The target was a GNAT family acetyltransferase from Bacteroidota.

Target sequence: MEFKIINKETGEDKEFTNDAIASFLEIHLGRFGDKKEDILKCLDYVFKKCGNITLGIENSQIIGAVVVNETGMDGYIPENILVYIAVHENQRGKGMGGKLMKKAIDNANGSISLHVEPDNPAKKLYERLGFTNKYLEMRLQR

Starting minibinder sequence: GGDDAADEDDDKFLELMQEMAKIFRRLFRRNGGDFNSPEVQQQLRMMMQMMREFLEFLRRRDRDDDDQ

The two are predicted to dock like this:
Amino acid sequence: MEFKIINKETGEDKEFTNDAIASFLEIHLGRFGDKKEDILKCLDYVFKKCGNITLGIENSQIIGAVVVNETGMDGYIPENILVYIAVHENQRGKGMGGKLMKKAIDNANGSISLHVEPDNPAKKLYERLGFTNKYLEMRLQR
Amino acid sequence: GGDDAADEDDDKFLELMQEMAKIFRRLFRRNGGDFNSPEVQQQLRMMMQMMREFLEFLRRRDRDDDDQ
Repeated sequence: MEFKIINKETGEDKEFTNDAIASFLEIHLGRFGDKKEDILKCLDYVFKKCGNITLGIENSQIIGAVVVNETGMDGYIPENILVYIAVHENQRGKGMGGKLMKKAIDNANGSISLHVEPDNPAKKLYERLGFTNKYLEMRLQR
Repeated sequence: GGDDAADEDDDKFLELMQEMAKIFRRLFRRNGGDFNSPEVQQQLRMMMQMMREFLEFLRRRDRDDDDQ
């Protein structure tokens, strides 16, 4: 699998256009998807503001896509936001989701993985809003 | 496959990340696209924590593969 990174500096890819990427996402997100029109708006955000698109390519075809938007902030508000992640239905069960996510986060310069402090101030916000260890327990057991 | 348990975990985590991303997108749109909304900020932090945990899971798996 080959990776391709698309962002404001590269511009829209000539082979894997925003239309092609949006069509892939619309099909392979299934029940987690959006209308193609809304997906295209999210892809435009990458070029008008900040973010990136990470494509997994095999045989000149998109087999996976991750869209990350940047907030332009740091510290308390996360710098990078996962907006879409999808793997071609024929490529599921092969660990492609993990490979795509790792590549997308490495391309975001690793800031997500390196700068989370042990005493995360967001934890108190989670607890105050009623979000507790349910999501954390899911990660530990499945 | 040789890594069937790891592949199943990847698929389960992929689906979880897809659900979280969809919840974020709906919440973000309802809040007028405002990153400063407390509900949006809370969802972002939950997504970030889960991404970190998945990265750590992948990093441990890569070390195990390299040790062989």

All structures and binding outcomes here were predicted by computation, not measured in an assay.

Design 1 made the binder mutations p.Gln41Arg and p.Leu55Phe in the starting sequence, the first reference. Both lay in helix 2, where Gln41 touched target Ile77 and Leu55 touched target Ile105. In this binder, the pair reduced predicted binding. No reliable pose emerged, leaving the cause unclear.

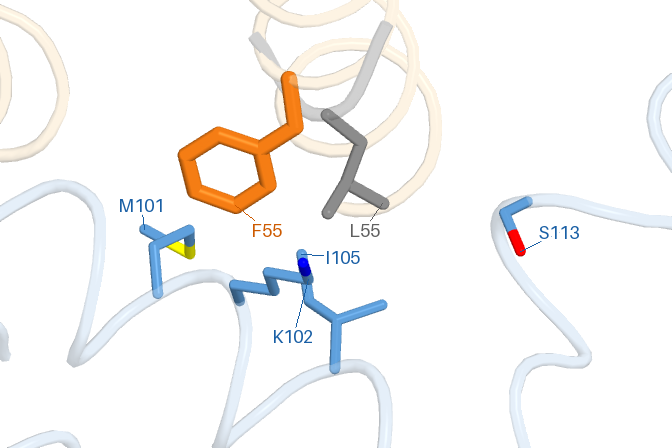
p.Leu55Phe overlaid on the reference pose near target Ile105, with the old side chain gray, the new one orange and target residues blue. Each close-up shows one of several predicted models, with close polar atoms joined by dashes; the discussion ignores those that don't recur across predictions.

Design 2 put p.Leu16Lys and p.Gln18Arg into helix 1. Leu16 had no steady partner, while Gln18 lay against target Leu29, Phe32 and Ile85 and hydrogen-bonded to the Ile85 backbone. The mutations probably impaired binding, as modelled. The binder could not be placed with confidence; perhaps that hydrophobic patch disfavored a charge.

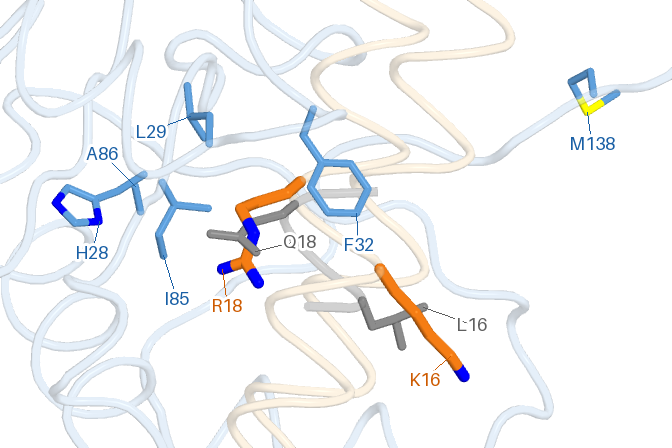
p.Gln18Arg and p.Leu16Lys with target Leu29, Phe32 and Ile85.

Design 3 combined p.Ala21Gln in helix 1 with p.Leu58Ile in helix 2, whose old residues touched target Leu82 and Gly98, respectively. Predicted call: better, and this became the reference. Gln21 lay along target strand residues Leu82 to Tyr84 and hydrogen-bonded to the Leu82 and Ile85 backbones, while Ile58 stayed on target Gly98. Binder Asp10 also gained bonds to the target backbone at Gly97 and Gly98. An amide satisfying exposed strand backbone plausibly helped, though the mutations were not separated.

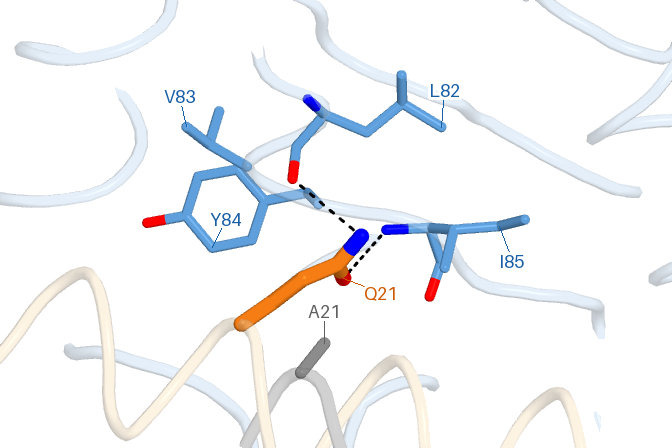
p.Ala21Gln beside target Leu82 to Ile85.

Design 4 introduced p.Asp7Asn and p.Met48Gln. Asp7, early in helix 1, touched target loop residues Gly93 and Lys94 and bonded to the Gly95 backbone; Met48, in helix 2, touched target Pro78, Ser113 and Leu114. In this binder, the pair boosted predicted binding and was carried forward. Asn7 added a hydrogen bond to the target backbone at Gly93, Gln48 did so at Ile112, and binder Asp9 engaged target Thr132. Either amide may have helped by donating to a backbone carbonyl.

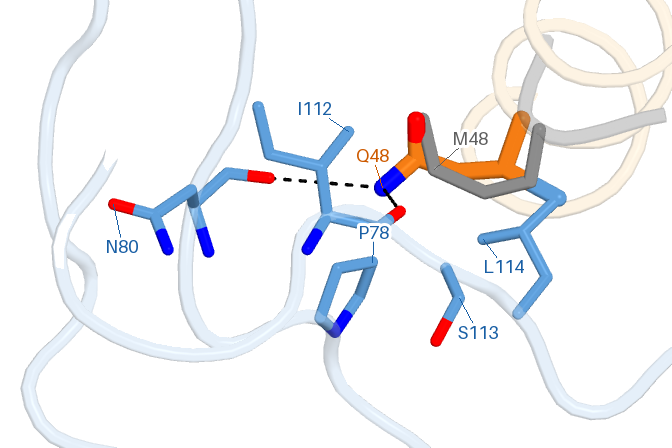
p.Met48Gln with target Pro78, Ile112 and Leu114.

Design 5 carried p.Ala5Gly, p.Asp9Leu and p.Arg61Ala. Ala5 touched target Thr132, Asp9 bonded to it and touched target Phe131 and Tyr135, and Arg61 grazed target Gly95, Gly98 and Lys99. The mutations probably made little difference to predicted binding, and the reference stood. None of the new residues held a steady contact, suggesting that these peripheral interactions were dispensable.

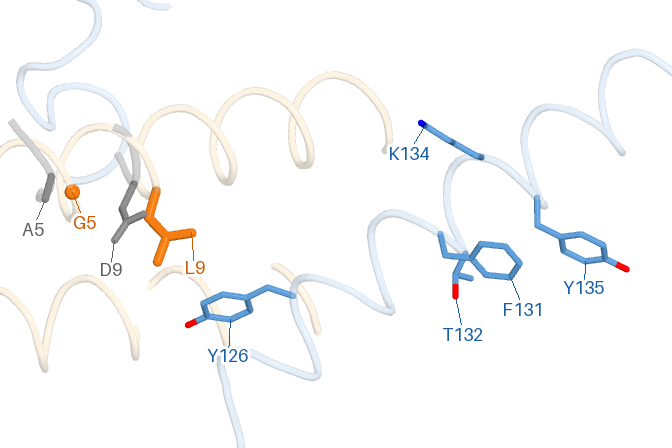
p.Asp9Leu and p.Ala5Gly near target Phe131, Thr132 and Tyr135.

Design 6 paired the reversion p.Gln21Ala with p.Phe54Lys. Gln21 bonded to the target strand, and Phe54, in helix 2, covered target Gly97, Gly98 and Met101. Predicted call: far worse. The pose shifted, Ala21 only brushed the strand, and Lys54 retained just target Met101. Lost hydrogen bonds and lost aromatic packing could each have contributed.

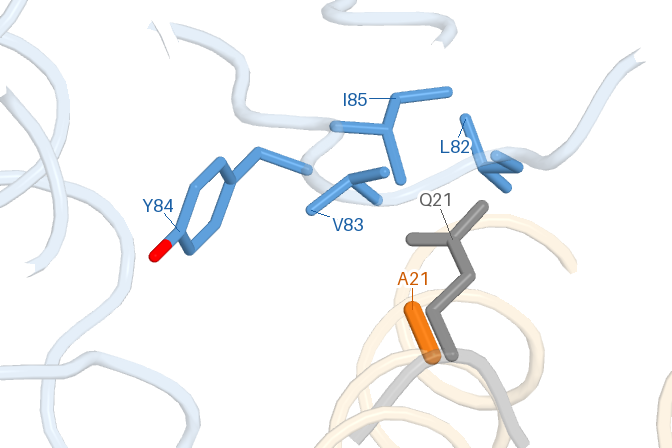
p.Gln21Ala beside target Leu82 to Ile85.

Design 7 made p.Asp10Phe and p.Gln49Ala. Asp10 bonded to the backbone of target Gly97 and Gly98, at the start of a helix, and Gln49 touched target Pro121. In this binder, the pair sharply reduced predicted binding. No dependable pose remained. A carboxylate suits the free NH groups at a helix's amino end, an interaction that phenylalanine presumably forfeited.

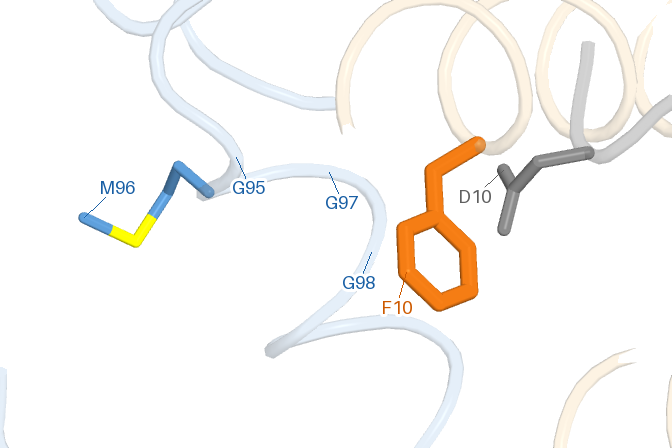
p.Asp10Phe near target Gly95 to Gly98.

Design 8 placed p.Glu53Met and p.Phe57Trp in helix 2. Glu53 touched target Ala122, hydrogen-bonded to Tyr126 and formed a salt bridge with Arg139; Phe57 rested on target Tyr135. The mutations probably impaired binding severely, by the prediction. Met53 merely packed against target Tyr126, Trp57 kept the old partner, and binder Asp9 left target Thr132. Losing the glutamate's polar bonds was a plausible cause, though tryptophan's bulk could not be excluded.

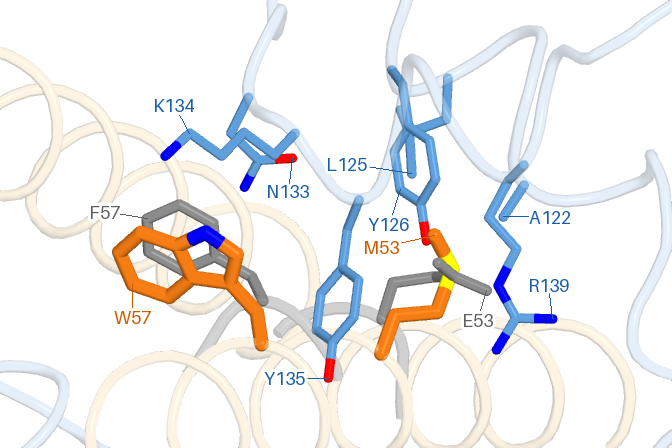
p.Glu53Met and p.Phe57Trp with target Tyr126, Tyr135 and Arg139.

Design 9 combined p.Asn7Thr and p.Met17Trp. Asn7 bonded to the target backbone at Gly93 and Gly95, and Met17, midway along helix 1, met target Met101. Predicted call: far worse. The binder's placement became uncertain. Threonine may have been too short to reach the loop, or tryptophan too large to fit.

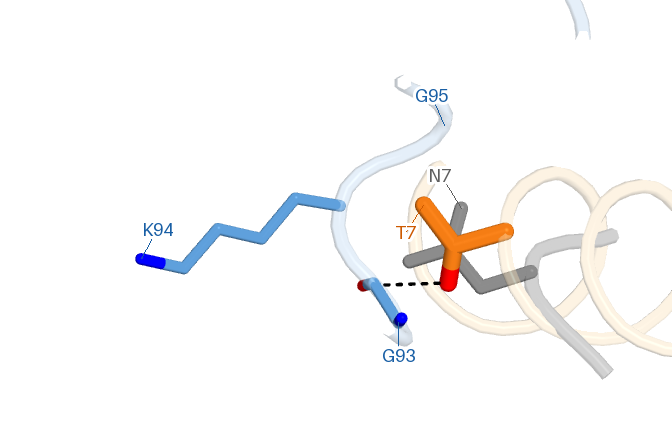
p.Asn7Thr beside target Gly93, Lys94 and Gly95.

Design 10 carried p.Asp10His and p.Phe35Met. Asp10 capped the target helix, while Phe35, in the binder's loop, touched target Thr71, Met73, Ile77 and Ile81. In this binder, the pair greatly reduced computed binding. There was no trustworthy pose to inspect, but histidine probably replaced the negatively charged cap poorly.

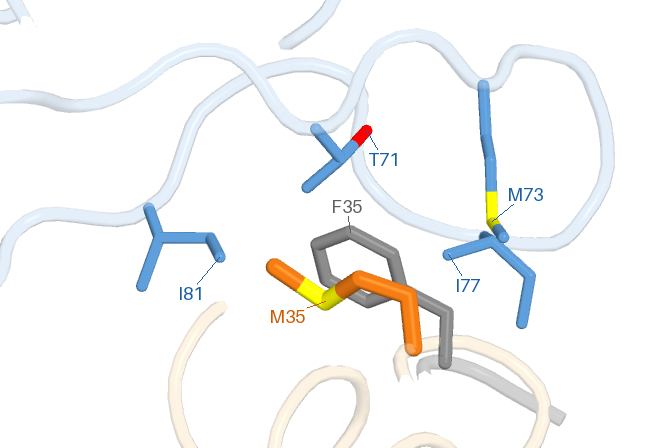
p.Phe35Met with target Thr71, Met73, Ile77 and Ile81.

Design 11 made p.Asp10Ser, again at the cap, and p.Arg25Tyr. Arg25, in helix 1, formed a salt bridge with target Asp34, bonded to the Phe32 and Val83 backbones and lay against Tyr84. The mutations probably weakened binding greatly, as modelled. No convincing complex formed. Serine lacked aspartate's charge and tyrosine lacked arginine's, so either could have been responsible.

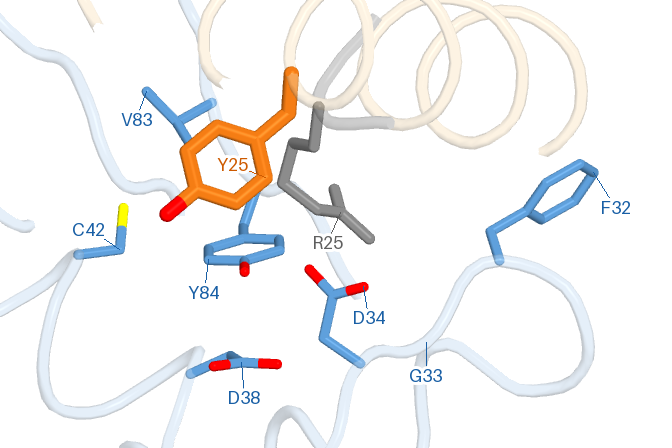
p.Arg25Tyr with target Phe32, Asp34, Val83 and Tyr84.

Design 12 introduced p.Phe35Leu, p.Gln49Ala and p.Asp62Glu. Phe35 occupied the patch around target Ile77, Gln49 touched target Pro121, and Asp62 scarcely reached target Lys102. Predicted call: better, making this the reference. Leu35 kept target Thr71 and Ile77, Ala49 made only glancing contacts, Glu62 settled against target Lys102, and binder Met20 gained target Leu125. Glutamate's longer reach may have helped, but no mutation was isolated. The tolerance of Ala49 here pointed to p.Asp10Phe as the problem in design 7.

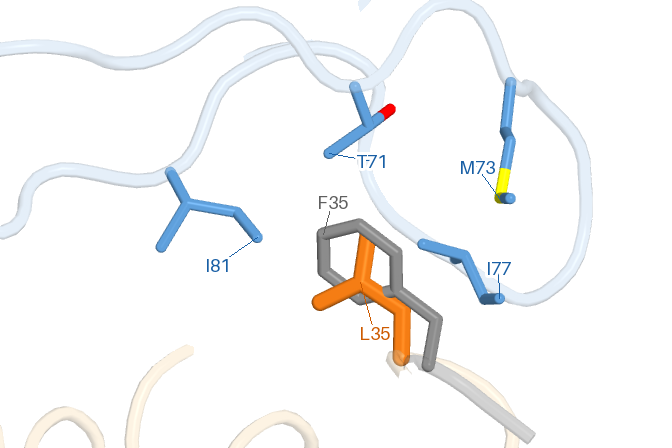
p.Phe35Leu with target Thr71, Met73, Ile77 and Ile81.

Design 13 paired p.Arg25Tyr with p.Leu55His. Arg25 held its network around target Asp34, and Leu55 touched target Ile105. In this binder, the pair strongly reduced predicted binding. The pose was unresolved; a broken network or a polar ring against isoleucine might have explained the loss.

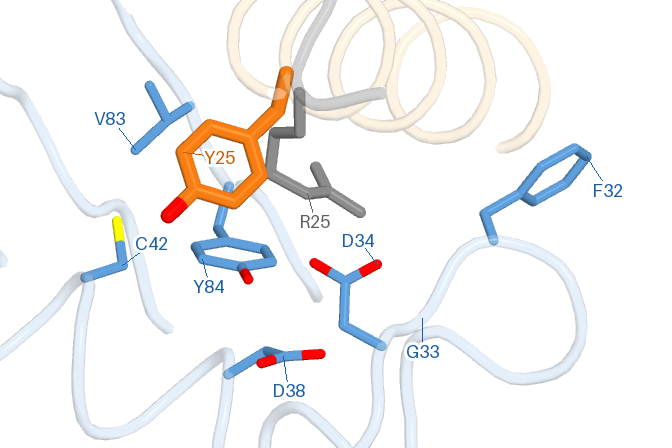
p.Arg25Tyr overlaid on the reference pose near target Asp34 and Tyr84.

Design 14 made p.Asp10Thr at the cap and p.Ile58His, where isoleucine touched target Gly98 and Met101. The mutations probably impaired binding heavily, by the computation. Thr10 touched only target Gly95, without the capping bonds, and His58 lay on target Gly98 and Lys99, away from Met101. This again suggested a need for aspartate, although lost hydrophobic packing may have added to the cost.

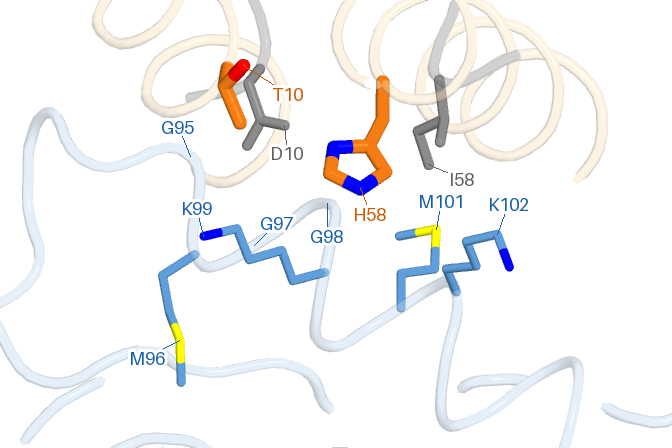
p.Ile58His and p.Asp10Thr with target Gly95, Gly98, Lys99 and Met101.

Design 15 combined p.Gln18Ile and p.Arg25Tyr. Gln18 bonded to the backbone of target Ile85, and Arg25 paired with target Asp34. Predicted call: far worse. No reliable placement was found, possibly because both polar anchors on the target strand had gone.

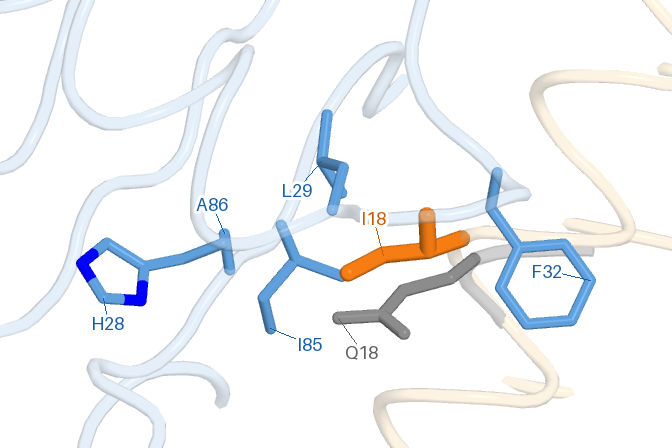
p.Gln18Ile overlaid on the reference pose near target Leu29, Phe32 and Ile85.

Design 16 carried p.Asp11Gln, p.Arg25Tyr and p.Gln48Met. Asp11 bonded to the backbone of target Gly93, Arg25 bridged to target Asp34, and Gln48 by now touched only target Pro78. In this binder, the mutations greatly reduced expected binding. As in every design containing Tyr25, the pose was uncertain, which implicated that mutation without isolating it.

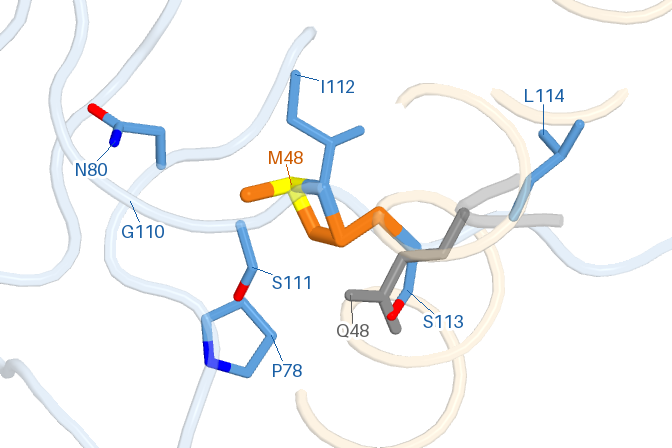
p.Gln48Met near target Pro78, Ile112 and Leu114.

Design 17 made p.Met51Ala and p.Phe54Ile in helix 2. Met51 sat among target Leu82, Met101 and Leu114, and Phe54 covered target Gly97, Gly98 and Met101. The pair probably impaired binding severely, as modelled. Ala51 touched target Ile105 instead, and Ile54 only skimmed the surface. Smaller side chains likely underfilled this hydrophobic region, a loss that a new salt bridge from binder Arg59 to target Asp106 did not offset.

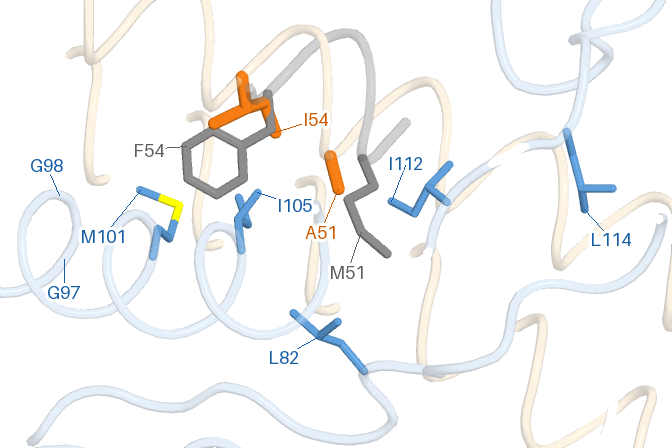
p.Phe54Ile and p.Met51Ala with target Leu82, Met101 and Ile105.

Design 18 introduced p.Lys12Tyr and p.Met50Ile. Lys12 bonded to the backbone of target Gly130 and touched Phe131; Met50 touched target Leu125. Predicted call: worse. Tyr12 found no steady partner, while Ile50 met target Tyr126 through packing and a backbone hydrogen bond. Binder Glu15 traded target Arg31 for Arg92, and binder Glu53 and Phe57 lost target Arg139 and Tyr135, respectively. That flank of the interface may have loosened.

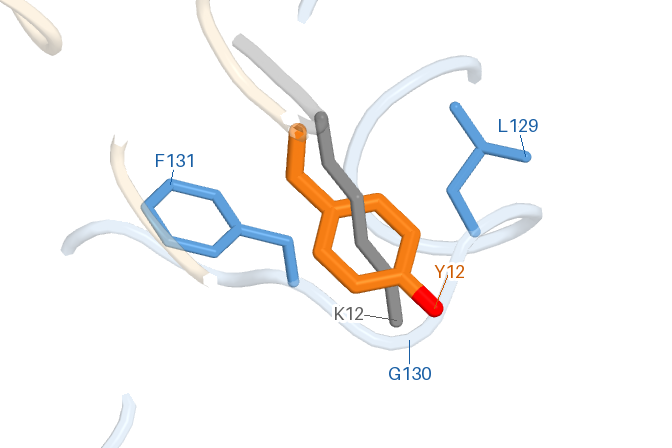
p.Lys12Tyr beside target Leu129, Gly130 and Phe131.

The best overall was design 12, predicted to bind far better than the start, with a confidently modelled interface. It carried p.Asp7Asn, p.Ala21Gln, p.Phe35Leu, p.Met48Gln, p.Gln49Ala, p.Leu58Ile and p.Asp62Glu.

Final sequence: GGDDAANEDDDKFLELMQEMQKIFRRLFRRNGGDLNSPEVQQQLRMMQAMMREFLEFIRRRERDDDDQ

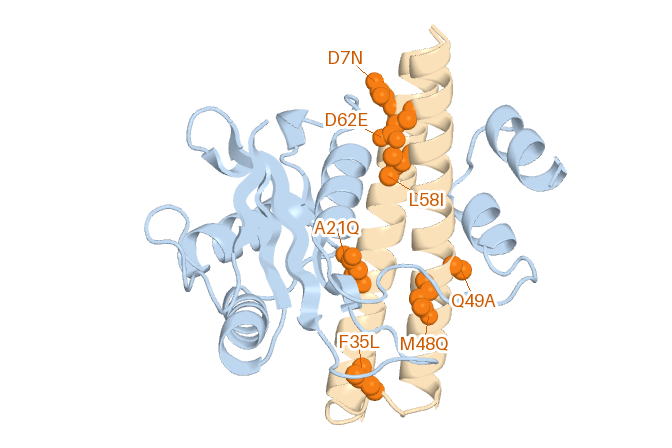
The final complex, with the target pale blue, the binder pale orange and side chains that differ from the start as orange spheres.

The predictions favored a binder whose first helix satisfied the target's exposed backbone with polar side chains. Binder Asp10 capped the target helix at Gly97 and Gly98, the amides of binder Gln18 and Gln21 bonded to the target strand, and binder Asn7 reached the target's Gly93 loop. Binder Arg25 combined backbone bonds with a salt bridge to target Asp34.

On the second helix, they favored large hydrophobic residues, Met51 and Phe54, around target Met101, and a glutamate at binder position 53 facing target Tyr126 and Arg139. Binder positions 5, 9, 35, 49 and 61 accepted at least some change. Because mutations always came in groups, these individual roles remained inferences. The changes to avoid, by these predictions, were replacing the capping aspartate, putting tyrosine in place of the anchoring arginine, removing the strand-binding amides or the bridging glutamate, and shrinking or charging the hydrophobic center.